The target was a type II toxin-antitoxin system HicA family toxin from Bacteroidota.

Target sequence: MPIKYSQAILDKMIKLLNEAGYELRFEKGNFNSGFCILEHKKVVVVNRFLDLEGRINTLSDIIPLLKIDPNMLSVESKKLYELALKEV

Starting nanobody sequence: DVQLVESGGGLVQAGGSLRLSCAASGFTLSKLIMYWGRQAPGKGREWVSGILRYDGSGLYASSVKGRFTISRDNAKNTLYLQMNNLKPEDTALYYCARRDVVSGGKYSDYWGQGTQVTVSS

Folding the sequences together gives this model.
Amino acid sequence: MPIKYSQAILDKMIKLLNEAGYELRFEKGNFNSGFCILEHKKVVVVNRFLDLEGRINTLSDIIPLLKIDPNMLSVESKKLYELALKEV
Amino acid sequence: DVQLVESGGGLVQAGGSLRLSCAASGFTLSKLIMYWGRQAPGKGREWVSGILRYDGSGLYASSVKGRFTISRDNAKNTLYLQMNNLKPEDTALYYCARRDVVSGGKYSDYWGQGTQVTVSS
Repeated sequence: MPIKYSQAILDKMIKLLNEAGYELRFEKGNFNSGFCILEHKKVVVVNRFLDLEGRINTLSDIIPLLKIDPNMLSVESKKLYELALKEV
Repeated sequence: DVQLVESGGGLVQAGGSLRLSCAASGFTLSKLIMYWGRQAPGKGREWVSGILRYDGSGLYASSVKGRFTISRDNAKNTLYLQMNNLKPEDTALYYCARRDVVSGGKYSDYWGQGTQVTVSS
């Protein structure tokens, strides 16, 4: 995994999602290893109990699955998006 | 060289279940961005479910959440979609996809041929 596990990187991923029009929520709920994307509301829901590494790994895999217009992203967020598209 | 082969589709009555398989060859499935999509007659492609690379957790479109379960078997290099409580609106050609990176924050998806699911009332 080339991504560092830091709060700074998690914050940048959250910023990327917000720039793309997504609201990120950390919720307690059913954790059958699945998370829901509410596409009509552009909401990403992530398990609240994940530690820092788990949150970063989860968002790193969610971001490439979303419909995101790269032109909506700041330069910093676009670089992070391109990194998330790379092979693990 | 690279292949995605879907199977397990068919005709089923509403309320029924099907399990789709996607056998991947030429690459390691768990290292790449993989998802299931579908295309109903006369409609565009719709994202259905994706799988997280690290832990195999599923992401779902709201229309299928609670009814569909995505999973994988890394030893068999195979992706699955368990579909329960099927509805006529689930009728579609179902395909698995690999999302490849190209330059400039863009991607190009590689799809299999698909497997037809038809849900009768």

All structures and outcomes here were computed rather than measured, so each statement about binding is a prediction drawn from a modeled interface.

## Candidate 1

R53S and L59D, both in the nanobody's CDR2, were predicted to diminish binding. R53 had formed a salt bridge with target D61 and hydrogen bonds to the backbone of target A84 and K86, while L59 lay against target F35, I37 and L65. The candidate could not be placed reliably, but serine probably lacked the reach and charge of arginine, and aspartate would suit a hydrophobic patch poorly.

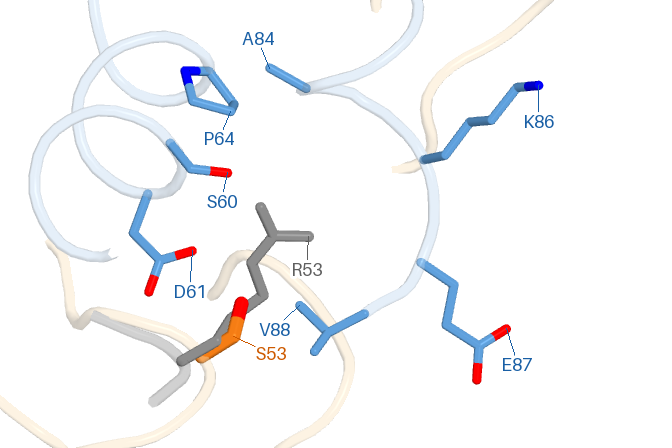
R53S is overlaid on the parent pose near target D61, A84 and K86, with the old side chain gray, the new one orange and target residues blue. Dashes in these pictures mark polar contacts in a single prediction; only those that persist from model to model count as bonds in the text.

## Candidate 2

The calculation disfavored K31F, G58Q and G104H, one mutation in each CDR. K31 had rested on target E87, G58 had made backbone hydrogen bonds with target S33 and F35, and G104 had only grazed target K78 and E82. Glutamine may have crowded the backbone pairing, although no dependable model emerged to separate the effects.

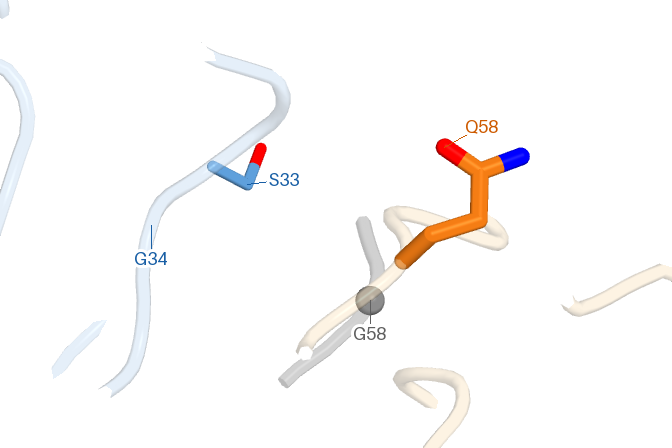
G58Q is shown beside target S33 and G34.

## Candidate 3

Together, R53T, S57K and Y107L were expected to hurt. Threonine could not reproduce the salt bridge to target D61, a plausible cost. However, S57 in CDR2 had also hydrogen-bonded to the backbone of target S33, and Y107 in CDR3 had brushed target Y81. With the new arrangement uncertain, no single mutation could be blamed.

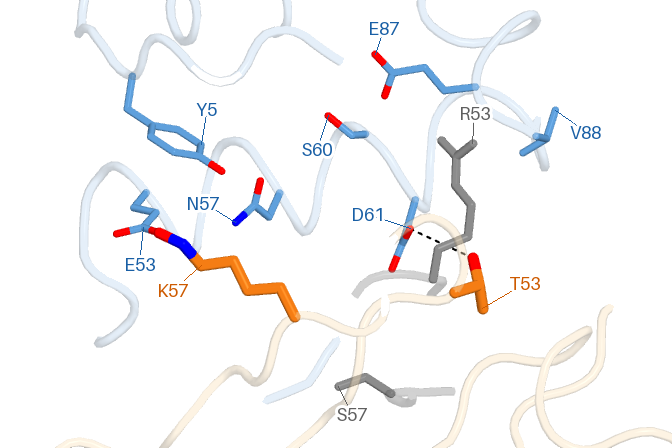
R53T and S57K appear with target residues including E53, N57 and D61.

## Candidate 4

L52Y alone was predicted to be harmful. This CDR2 leucine had sat against T58 and D61 on a target helix. The tyrosine's contacts could not be established, but its rigid, hydroxyl-bearing ring may have been a poor match for the space that leucine filled.

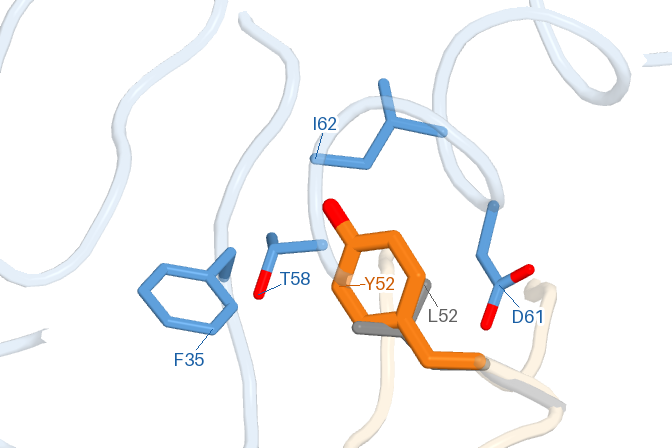
L52Y is overlaid on the parent pose among target F35, T58, D61 and I62.

## Candidate 5

The combination of Y35L, L52H and Y107I was predicted to be damaging. Nanobody Y35, in CDR1, and Y107 had made only glancing contact with target L65 and Y81, respectively. No trustworthy pose resulted. Placing a polar ring at the more engaged position 52 was a likely cause, though it was not tested separately.

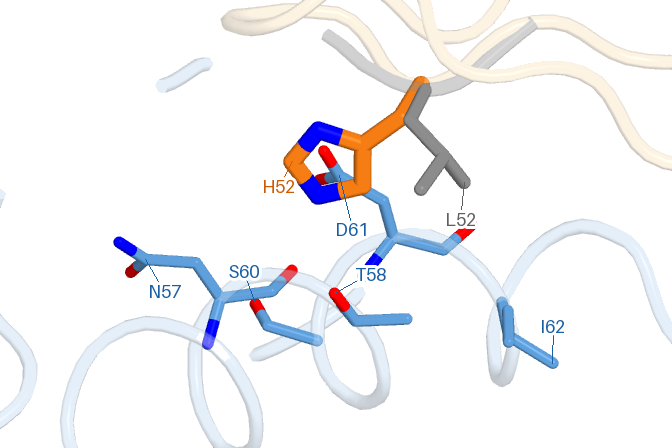
L52H is superimposed on the parent pose near target T58, D61 and I62.

## Candidate 6

G105L in CDR3 was predicted to be tolerated, ranking about level with the parent sequence. The glycine backbone had hydrogen-bonded to target E82, whereas leucine lay against target P70, K78 and Y81. The added nonpolar contact may simply have offset the lost bond. The starting design remained the parent sequence.

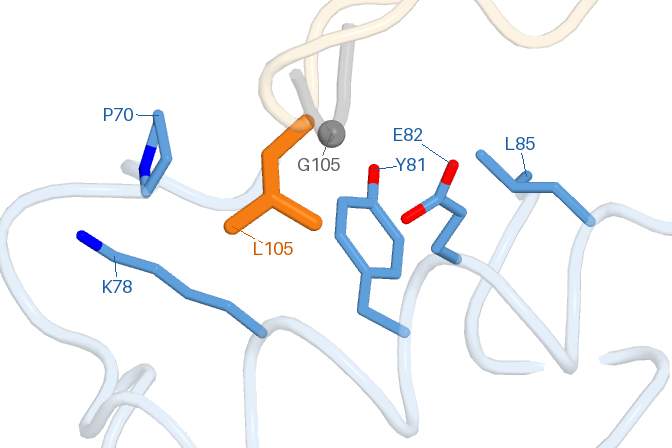
G105L is shown with target P70, K78, Y81 and E82.

## Candidate 7

Pairing V101A with G105L was predicted to boost binding, and this candidate became the parent sequence. In CDR3, A101 kept valine's contact with target L85, and L105 reached target E82 as well as P70, K78 and Y81. Nanobody L32 lost its contact with target E87.

Because G105L alone had been neutral, the comparison credited V101A, at least alongside L105. The smaller side chain may have let the loop settle better against the target helix.

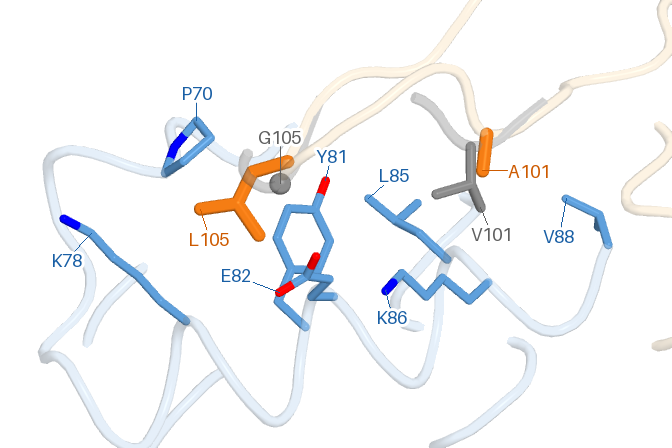
G105L and V101A appear with target P70, K78, Y81, E82 and L85.

## Candidate 8

S57V with L105P was strongly disfavored by the calculation. In the new parent sequence, S57 had touched target F35, and L105 had covered the patch around target Y81. Valine branches close to the backbone and proline restricts it, so either could have altered its loop, but the model was too uncertain to tell.

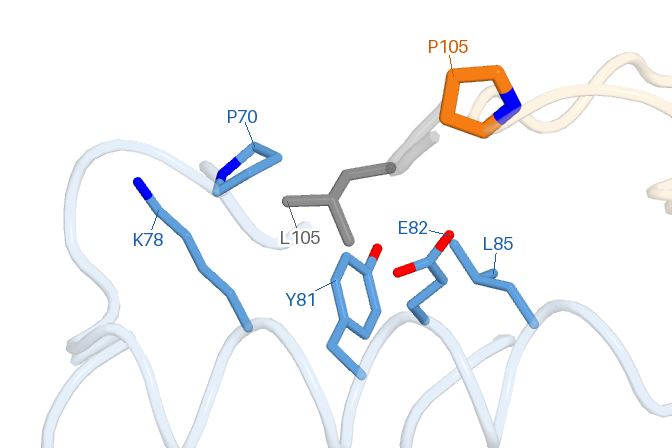
L105P is overlaid on the parent pose beside target P70, K78, Y81 and E82.

## Candidate 9

L52I and L59P were expected to hurt considerably. L52 had contacted target F35, T58, D61 and I62, while L59 had spanned target F35, C36, I37, I62 and L65. No credible placement was found. Isoleucine's different branching may have spoiled the fit, and proline, which lacks a backbone NH, may have distorted the segment beside the target strand.

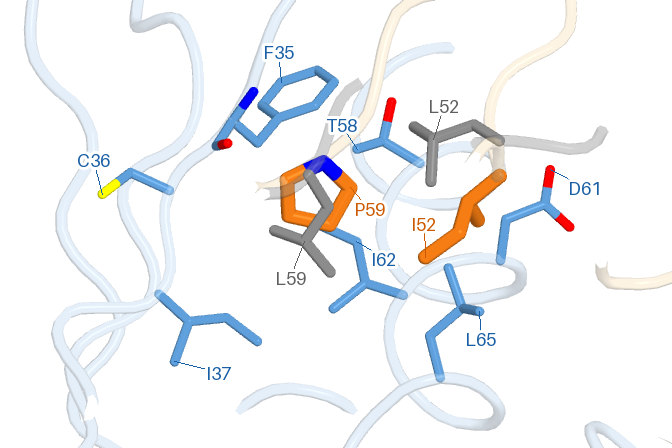
L52I and L59P are laid onto the parent pose near target F35, I37, T58, D61 and L65.

## Candidate 10

The neighboring mutations S57D and G58N were predicted to diminish binding sharply. S57 had leaned on target F35, with G58 just within reach of target S33 and F35. The new contacts were unresolved, but a charge beside an aromatic ring and added bulk at the glycine were both plausible liabilities.

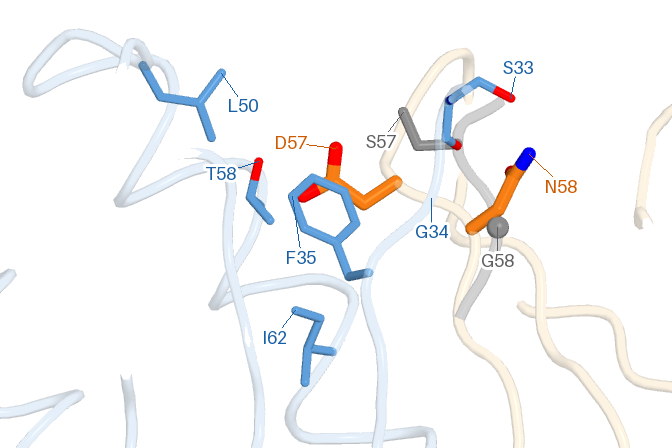
S57D and G58N are overlaid on the parent pose near target S33, G34 and F35.

## Candidate 11

The calculation disfavored L32W combined with A101E. L32 in CDR1 had contacted target V88, and A101 had contacted target L85, both pairings of aliphatic side chains. Tryptophan may have been too bulky, or glutamate too polar beside leucine, though there was no reliable structure to confirm either idea.

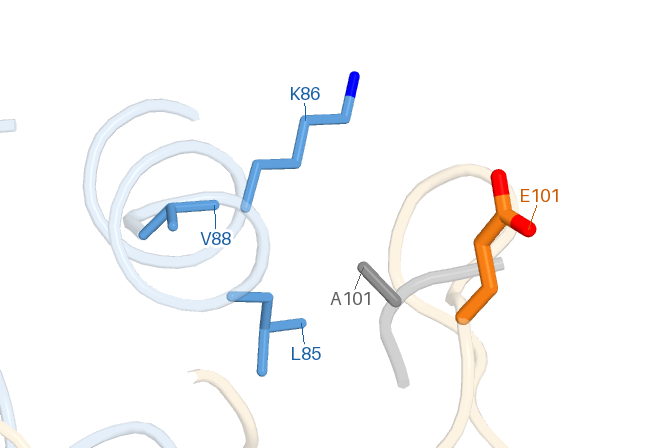
A101E is shown with target L85, K86 and V88.

## Candidate 12

On its own, S57G was predicted to be harmful. It removed the side chain of a residue that had rested on target F35, and the resulting pose was uncertain. Lost contact or a more flexible CDR2 could have accounted for the decline.

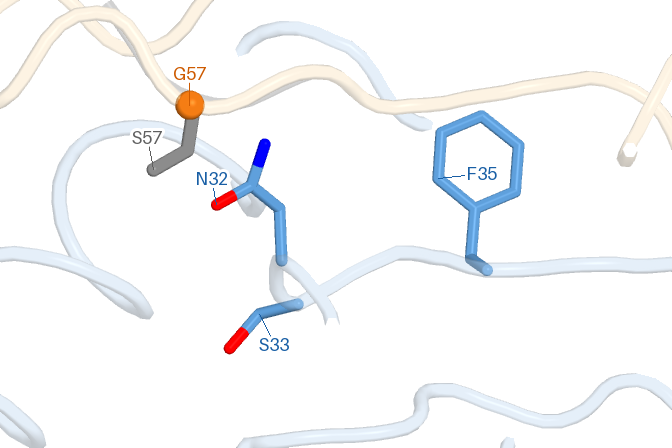
S57G appears beside target N32, S33 and F35.

## Candidate 13

R53H, Y54E and L59M were predicted to be severely damaging. R53 had supplied the salt bridge to target D61, Y54 had touched target N57 and bonded to D61 through its backbone, and L59 had covered the patch around target I37. The complex could not be modeled with confidence. Removing a positive charge while adding a negative one near D61 was probably unfavorable, and methionine's share was unknown.

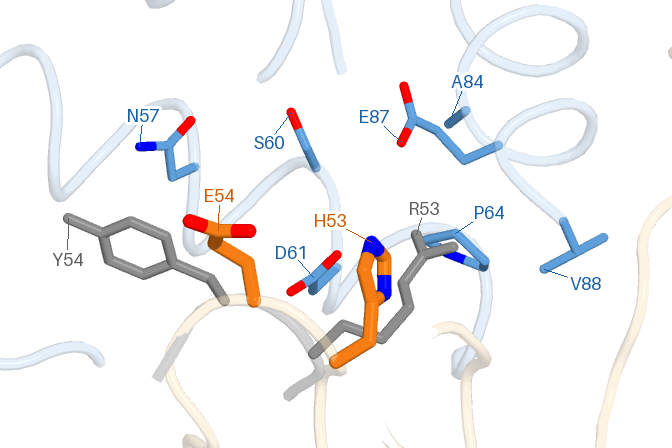
R53H and Y54E are superimposed on the parent pose near target N57, S60 and D61.

## Candidate 14

L52W was expected to hurt badly. Leucine had fitted among target F35, T58, D61 and I62, and no convincing pose was obtained with tryptophan. Taken with L52Y, this suggested a confined site unable to accommodate large aromatic rings.

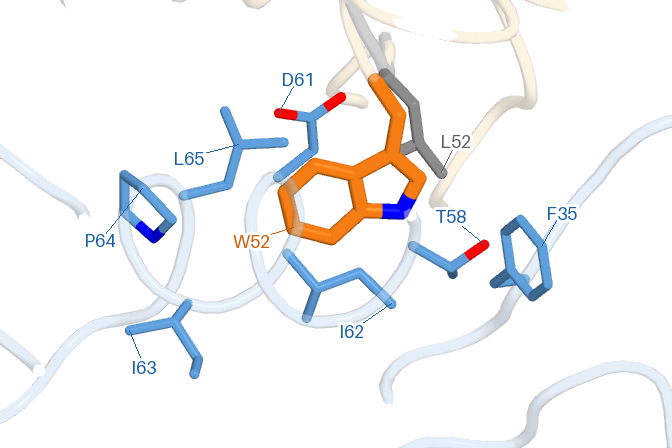
L52W is overlaid on the parent pose among target F35, T58, D61 and I62.

## Candidate 15

M34W in CDR1 was predicted to diminish binding. Methionine and tryptophan both scarcely reached target L65, so the contacts did not explain the result. This position usually points into a nanobody's core, where extra bulk might disturb the support for the loop.

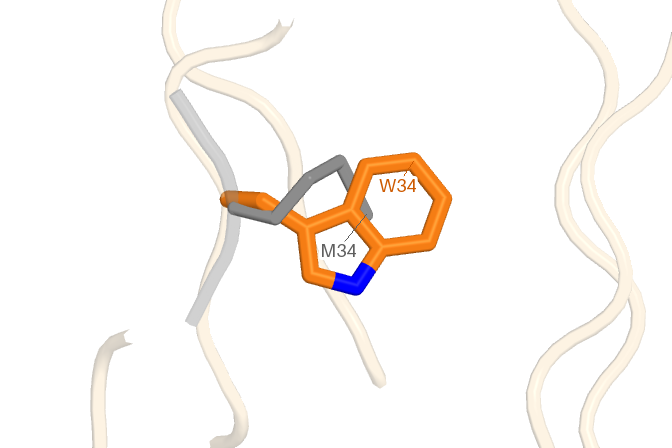
M34W is shown with no target residue close enough to be drawn.

## Candidate 16

G50N in CDR2 and R99L in CDR3 were disfavored by the calculation. N50 made fuller contact with target L65 than glycine had, while L99 merely touched target P64, whose backbone had accepted a hydrogen bond from arginine.

Elsewhere, nanobody I33, Y54 and Y107 gained contacts with target D61, E53 and K67, respectively. However, Y54 lost its backbone bond to target D61, S57 left target F35, and L59 left target I37. The new packing apparently did not repay these losses.

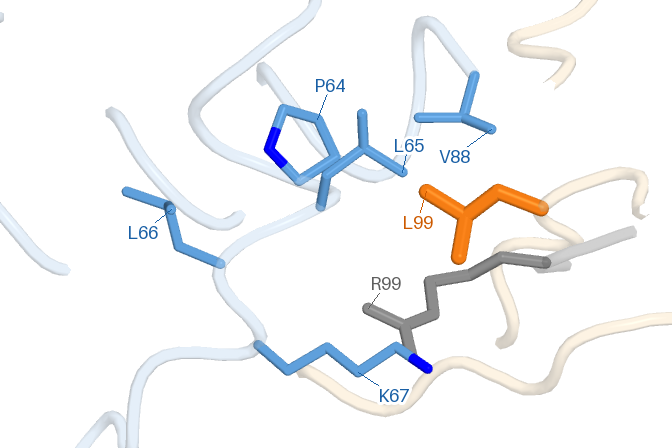
R99L appears with target P64, L65, L66 and K67.

## Candidate 17

Y54H was predicted to boost binding greatly, and it joined V101A and G105L in the parent sequence. Histidine kept the contact with target N57 and the backbone bond to target D61, while adding contact with target T58 and a further hydrogen bond to D61. In CDR1, K31 and L32 gained contact with target E87, and I33 with target L85.

The compact imidazole ring probably placed a hydrogen bond donor near the aspartate, where tyrosine's more distant hydroxyl could not serve.

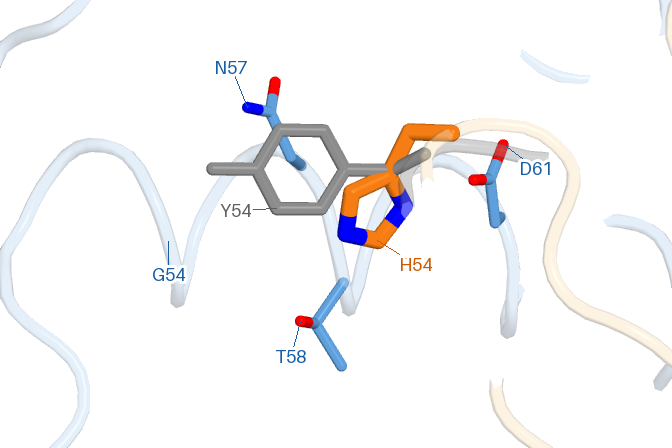
Y54H is shown with target G54, N57, T58 and D61.

## Candidate 18

L59A, L105P and Y107V were predicted to be advantageous, and all were carried into the parent sequence. A59 retained only target I37 from leucine's broad footprint. P105 added target Y81 to the P70, K78 and E82 contacts that leucine had made in the preceding parent. V107 settled against target L85, which tyrosine had only skimmed.

A closer CDR3 fit may have outweighed the reduced packing at position 59, but no mutation was isolated. L105P had also appeared in candidate 8, so that setback probably reflected S57V or the different sequence context.

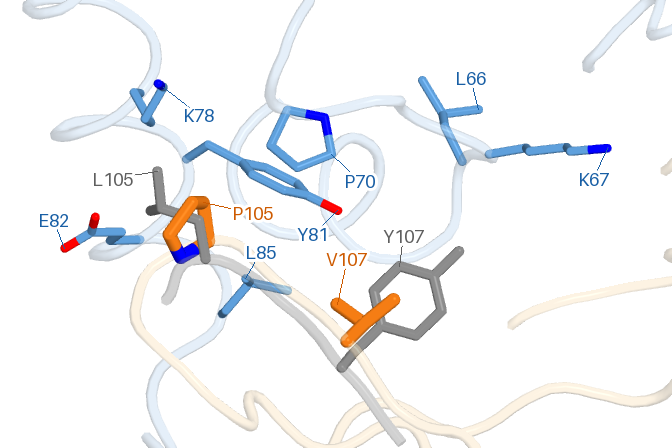
L105P and Y107V appear with target P70, K78, Y81, E82 and L85.

## Candidate 19

G58A was predicted to be very harmful and was not retained. G58 had formed a backbone hydrogen bond with target F35, and adding just a methyl group left the complex without a dependable pose. Pairing with this target strand probably required glycine's small size or its unusual backbone angles, consistent with the candidates containing G58Q and G58N.

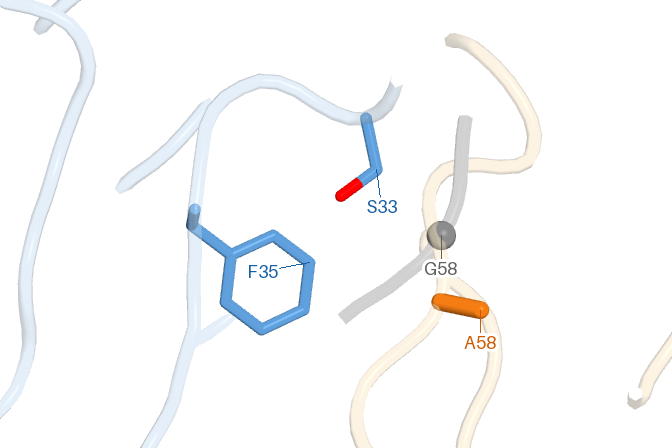
G58A is shown beside target S33 and F35.

## The resulting design

Candidate 18 was the best overall and was predicted to bind far better than the start, from which it differed by Y54H, L59A, V101A, G105P and Y107V.

Final sequence: DVQLVESGGGLVQAGGSLRLSCAASGFTLSKLIMYWGRQAPGKGREWVSGILRHDGSGAYASSVKGRFTISRDNAKNTLYLQMNNLKPEDTALYYCARRDAVSGPKVSDYWGQGTQVTVSS

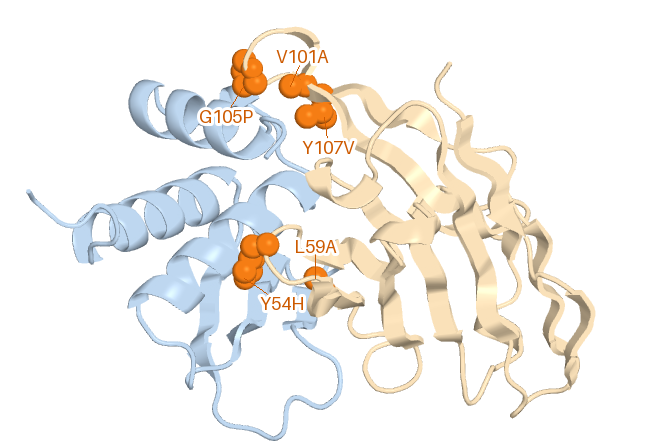
The final complex is shown with the target pale blue, the nanobody pale orange and the side chains that differ from the start as orange spheres.

## What the predictions favored

The final interface was modeled with confidence, with CDR2 gathered around target D61. There the predictions favored arginine at nanobody position 53 for a salt bridge, histidine at 54 for an added hydrogen bond, and leucine at 52 to fit between the target helix and F35.

Along the target strand, backbone pairing appeared to matter more than side chain bulk. Nanobody G58 and framework residues Y60 and S62 bonded to the backbone at target F35 and I37. Glycine was preferred at 58 and serine at 57, while alanine sufficed at 59 alongside the final CDR3.

The target surface from P70 to L85 suited compact nonpolar residues, namely nanobody A101, P105 and V107 in combination. Nanobody I33 added hydrophobic contact with target P64, L65 and L85, and R99 donated hydrogen bonds to the backbone of target P64 and L66.

The clearest things to avoid, each disfavored alone, were large aromatic rings at nanobody positions 52 and 34, glycine at 57, and even a methyl group at 58. Combined mutations argued more tentatively against replacing R53 or R99, or placing acidic side chains at 54, 57, 59 or 101.